Nanobody replacements against a Boletales malate dehydrogenase

The target, malate dehydrogenase from Boletales (possibly a single domain): MFRLVALTTAALAVAWTTTSPSSMSCDLSDARIQVPANQTQLVAPDYAPRYVGIAVGTQNYTCNATSSTYSLAGAVADIIDSSCLYGTFAFNDAPAIMYEAWKNTDEQATPQQVIAALNELPVLSVLGQHYYVPNPSGSGVSPKWDFTSSGANKGNANAYMIGAKVGDIESPDSQTNIDSLMVKNIQGELADLVFRVENNGGQPPASCSAGEAQNITVRYVSQYWFFGGSARD

The starting nanobody, numbered sequentially along the chain: QVQLQESGGGLVQPGGSLRLSCAASGFPLSEYDMRWYRQAPGEEREFVAFINDNGDATNYADSVKGRFTISRDNGKNTLYLQMNSLKPEDTAVYFCVAFLSSRIVSWGQGTQVTVSS

All structures and effects on binding described here were computed, not measured.

The first variant was F50H, in CDR2, where the binder's Phe50 lay against target Lys165 and Val166. Its predicted affinity was far below that of the starting design, the initial template. No reliable binding pose emerged; histidine may be too polar for the valine and the lysine's hydrocarbon stem.

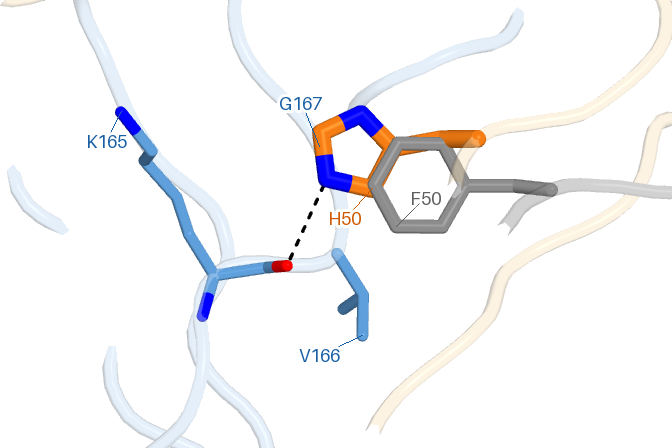
F50H beside target Lys165, Val166 and Gly167, with the old side chain gray, the new one orange and target residues blue. The close-ups each come from a single predicted structure, whose polar contacts are dashed; some don't hold up in repeat predictions, and the text doesn't count them.

S102Y changed a CDR3 serine that rested on target Asp168, Ile169 and Glu170 and hydrogen-bonded to Asp179. Introducing it sharply decreased predicted affinity. The binder could not be placed with confidence, perhaps because the ring needed too much room.

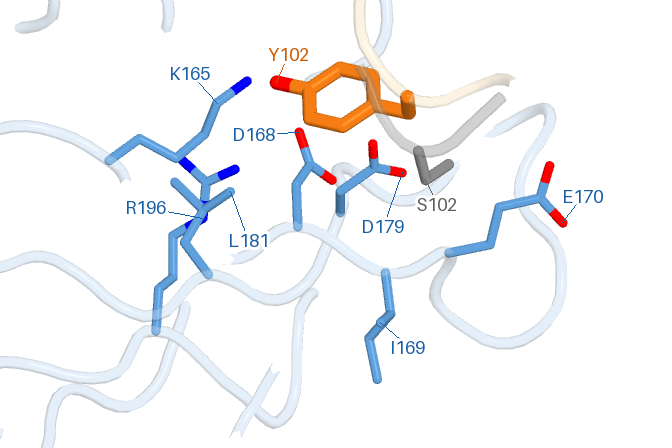
S102Y overlaid on the template's pose, near target Asp168, Ile169, Glu170 and Asp179.

R35Y replaced a CDR1 arginine that leaned on target Gln41 and hydrogen-bonded to it. The modelled grip loosened greatly. The pose was uncertain, and tyrosine probably could not mimic arginine's flexible reach and hydrogen-bonding tip.

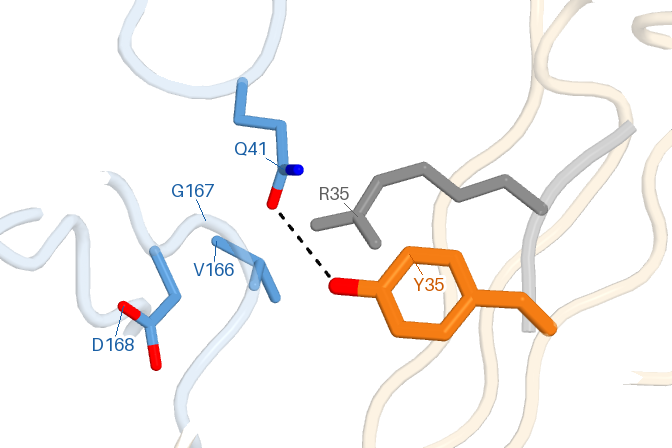
R35Y with target Gln41, Val166, Gly167 and Asp168.

D33H exchanged the CDR1 aspartate that formed a salt bridge with target Lys165. Computed affinity was much diminished versus the template. No convincing complex formed, plausibly because histidine offers the lysine no negative charge.

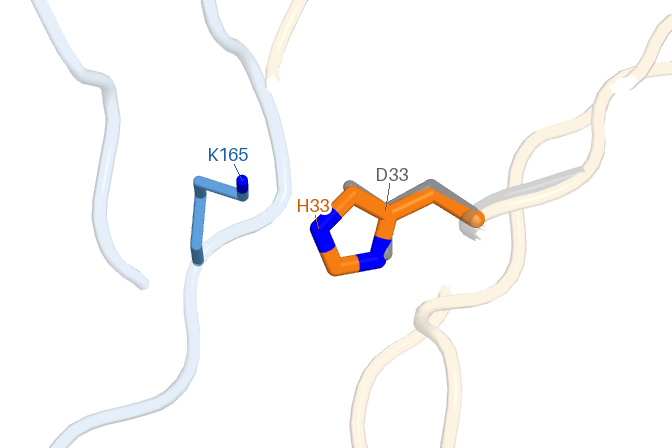
D33H overlaid on the template's pose, beside target Lys165.

T58L altered a CDR2 threonine whose backbone hydrogen-bonded to target Lys184. This replacement cut predicted affinity severely and left the pose unresolved. Leucine has the same backbone groups, so that bond alone does not explain the loss.

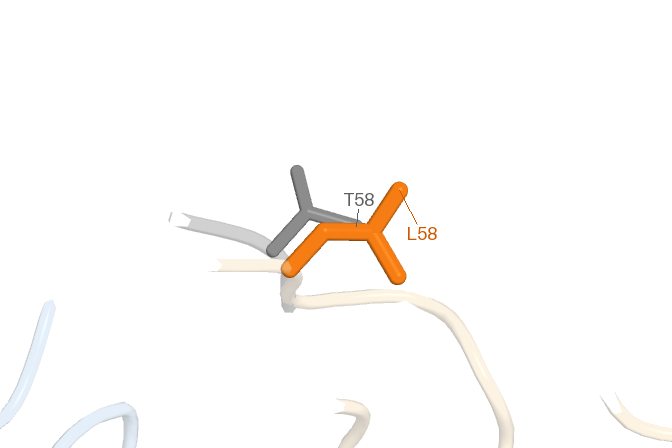
T58L, with no target residue close enough to be drawn.

S101R replaced a CDR3 serine that only grazed target Lys165, Asp168 and Asp179. The predicted hold became far weaker, with no dependable pose. Arginine might seem suited to the nearby aspartates, but its bulk or repulsion from the lysine may have counted for more.

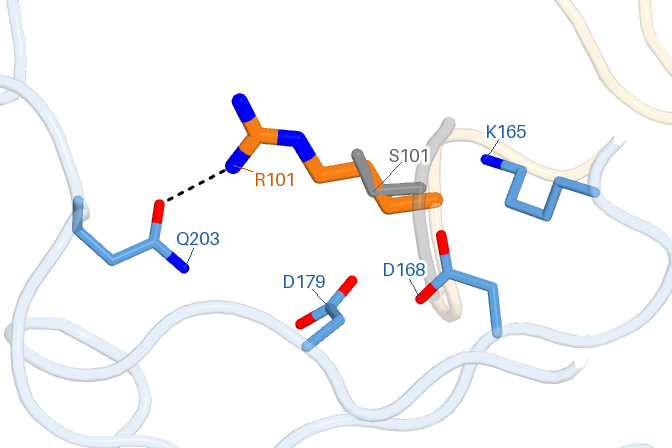
S101R with target Lys165, Asp168, Asp179 and Gln203.

Next came N54L/L100Q/S101N. In CDR2, Asn54 brushed target Asn135 and Ser139; in CDR3, Leu100 had no steady partner and Ser101 had the light contacts just described. Predicted affinity improved, and this variant became the template. Leu54 settled against target Asn135, Gln100 skimmed target Thr69, and Asn101 kept the serine's light contacts. Elsewhere, binder Phe47 left target Thr40, binder Thr58 lost its bond to target Lys184, and binder Asp33 came near the like-charged target Asp168. Leucine's added packing could explain the gain, but no replacement was tested alone.

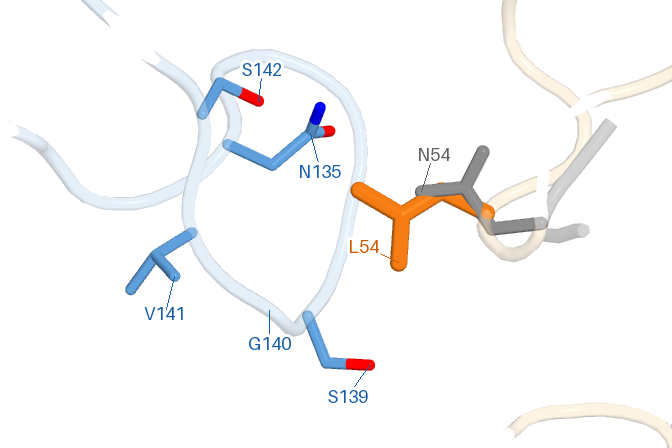
N54L with target Asn135 and Ser139 through Ser142.

A57W/T58F/S102R involved binder Ala57, which sat against target Ala164; Thr58, now only brushing target Val166 and Lys184; and Ser102, still on target Asp168 through Glu170 and bonded to Asp179. Introducing the three greatly decreased predicted affinity. No trustworthy pose remained. Each side chain grew, so crowding is plausible, though at which position is unknown.

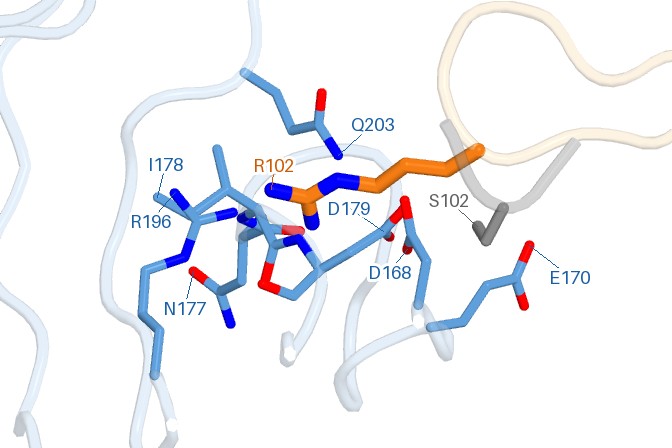
S102R overlaid on the template's pose, near target Asp168, Glu170, Asp179 and Arg196.

A57G removed the CDR2 methyl group that lay against target Ala164. The modelled grip tightened greatly, and the replacement joined the template. Gly57 itself only skimmed target Ala164, Lys165, Val166 and Lys184. However, binder Asn52 gained a hydrogen bond to the backbone of target Lys165, binder Phe47 met target Gln41, and binder Arg35 traded its hydrogen bond with Gln41 for a salt bridge to target Asp168. Glycine's small size or backbone freedom probably let the surrounding surface seat better.

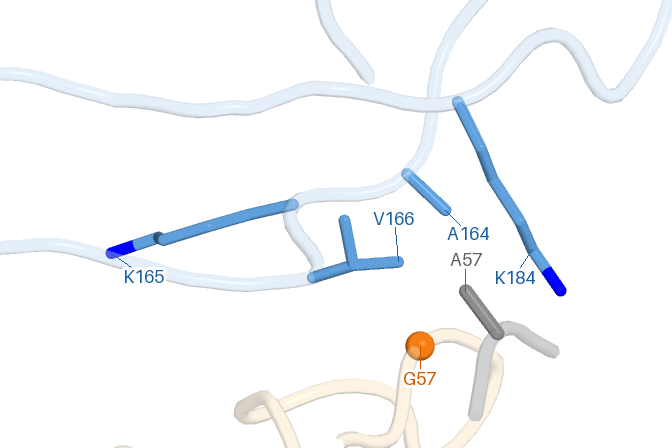
A57G with target Ala164, Lys165, Val166 and Lys184.

R35F replaced the arginine that now held target Asp168 by both its charge and its backbone. Expected affinity fell far below the template's. There was no reliable pose, consistent with phenylalanine being unable to supply either polar interaction.

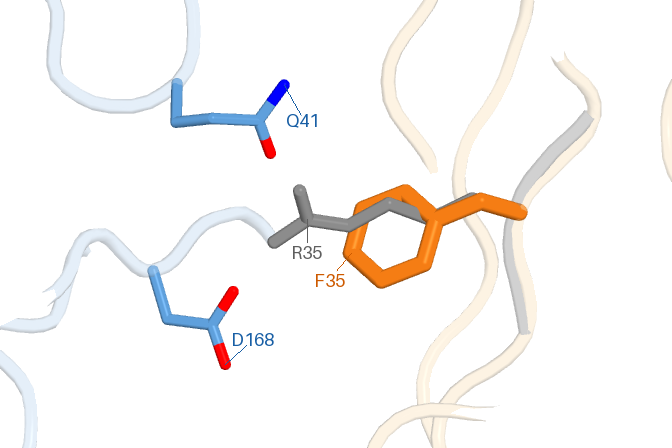
R35F overlaid on the template's pose, beside target Gln41 and Asp168.

N59I changed a CDR2 asparagine that hydrogen-bonded to the backbone of target Thr40. Putting isoleucine there lowered computed affinity steeply. Ile59 made only glancing contact with target Val166 and Met182, and binder Arg35 lost its salt bridge. Removing a polar anchor may have shifted this side of the interface.

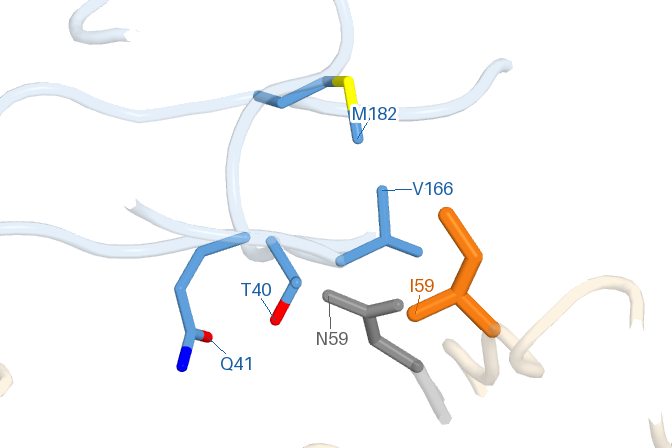
N59I with target Thr40, Gln41, Val166 and Met182.

S102A removed the hydroxyl of a serine that, in this template, hydrogen-bonded to target Asp179 and Gln203. The predicted grip tightened, and Ala102 was carried forward. It nestled against target Asp168, Ile169 and Glu170 and bonded to Asp179 through its own backbone. Binder Arg103 gained a salt bridge to target Glu170, while binder Arg35 lost its bridge to Asp168. A close fit apparently mattered more here than the hydroxyl did.

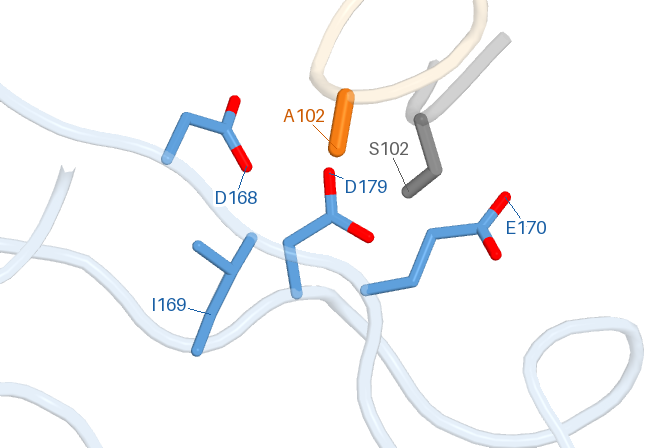
S102A with the earlier binder overlaid on the new pose, beside target Asp168, Ile169, Glu170 and Asp179.

E31I/N52D/A102D spanned all three CDRs. Binder Glu31 had no steady contact, Asn52 bonded to the backbone of target Lys165, and Ala102 sat as just described. Predicted affinity was greatly diminished, and the pose became uncertain. Asp102 would bring negative charge to an acidic patch, and Asp52 would lack the amide that donates a hydrogen bond. Either could be responsible, and E31I cannot be excluded.

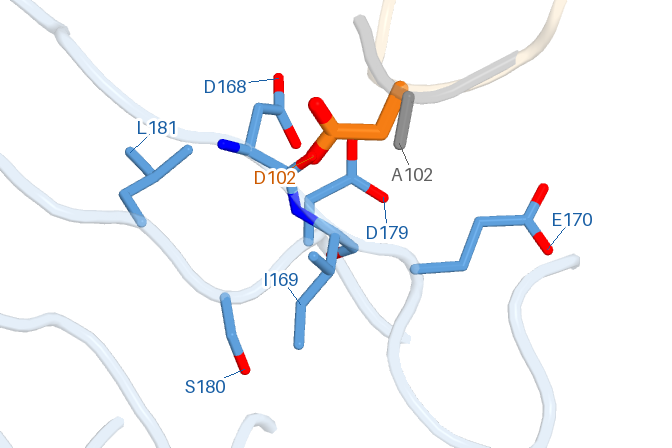
A102D overlaid on the template's pose, near target Asp168, Ile169, Glu170 and Asp179.

E31F/R35H/N52F again changed binder Glu31 and Asn52, along with Arg35, which lay on target Gln41 and bonded to the backbone of Asp168. Introducing this set decreased modelled affinity by a wide margin. No clear pose emerged. Lost hydrogen bonds to the target's backbone are a likely cause, though this variant cannot separate the replacements.

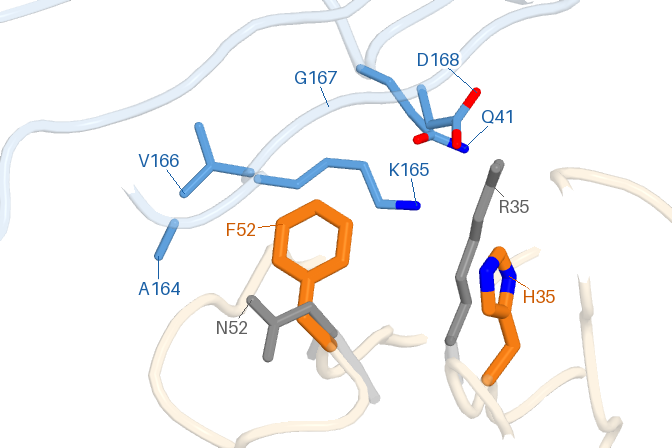
N52F and R35H with target Gln41 and Ala164 through Asp168.

F27H altered a CDR1 phenylalanine with no lasting target contact. The predicted grip neither tightened nor loosened appreciably, so the template stayed. His27 found no steady partner either, which probably explains the tolerance, although binder Leu54 no longer rested on target Asn135.

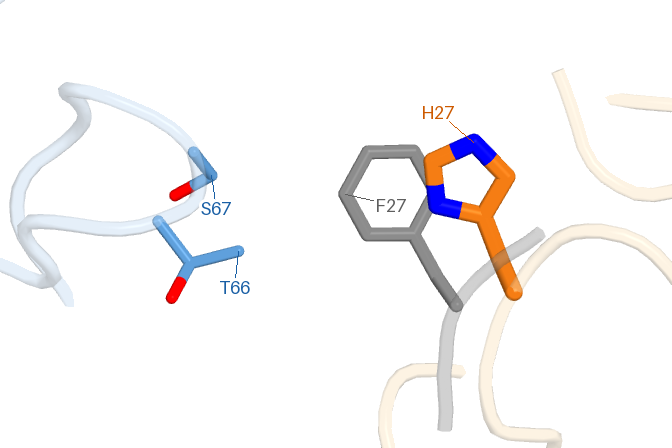
F27H with target Thr66 and Ser67.

R35H alone replaced the arginine spanning target Gln41 and the Asp168 backbone. Computed affinity dropped far below the template's. His35 scarcely reached Gln41 and made no bond to Asp168, suggesting that it was too short. This replacement was therefore enough for a large predicted loss without E31F or N52F.

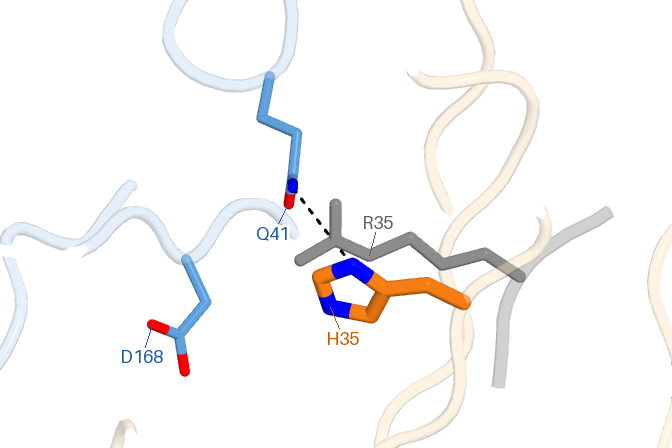
R35H with target Gln41 and Asp168.

L54P exchanged the CDR2 leucine lying against target Asn135. Introducing proline strongly decreased predicted affinity. Pro54 only brushed target Asn135 and Ser139. Since F27H had lost the leucine's packing at little cost, proline's constraint on the loop backbone may be the better explanation.

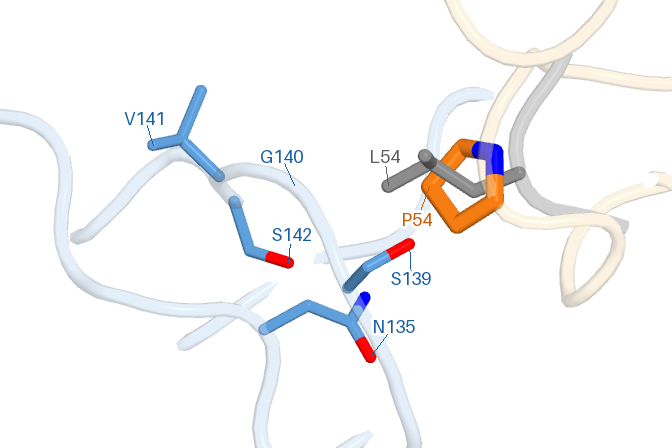
L54P with target Asn135 and Ser139 through Ser142.

The best design overall carried N54L/A57G/L100Q/S101N/S102A, with a confidently modelled interface and far better predicted binding than the start: QVQLQESGGGLVQPGGSLRLSCAASGFPLSEYDMRWYRQAPGEEREFVAFINDLGDGTNYADSVKGRFTISRDNGKNTLYLQMNSLKPEDTAVYFCVAFQNARIVSWGQGTQVTVSS

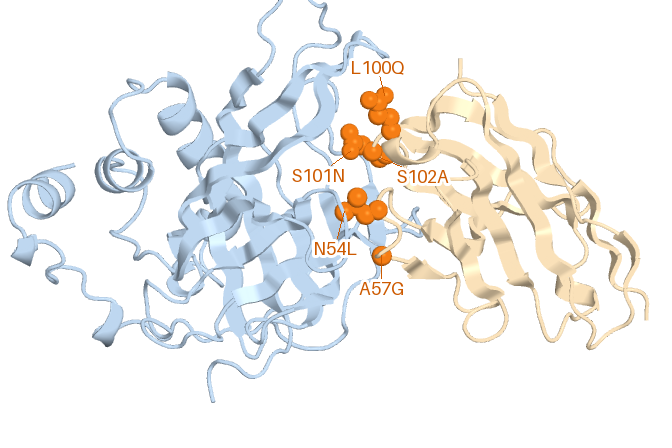
The final complex, with the target pale blue, the binder pale orange and side chains that differ from the start as orange spheres.

The predictions favored a binder that follows the target from Ala164 to Glu170. On the binder, that meant an acidic Asp33 for target Lys165, an aromatic Phe50 over target Lys165 and Val166, and the Asn52 amide for the Lys165 backbone. The long Arg35 linked target Gln41 to the Asp168 backbone. Its salt bridge appeared dispensable, yet tyrosine, phenylalanine and histidine all fared badly there. Around this core, binder Phe47 covered target Thr40 and Gln41, binder Leu54 and Asp56 met target Asn135, binder Asn59 lay on target Val166, and binder Arg103 paired with target Glu170 and Ser174.

The models also preferred very small residues at binder positions 57 and 102, glycine and alanine respectively, apparently because they let other residues engage. They argued against bulk at 101 or 102, proline at 54, and leucine at 58 or isoleucine at 59. Acidic residues at 52 or 102 also looked unfavorable, although that evidence came only from a combined variant.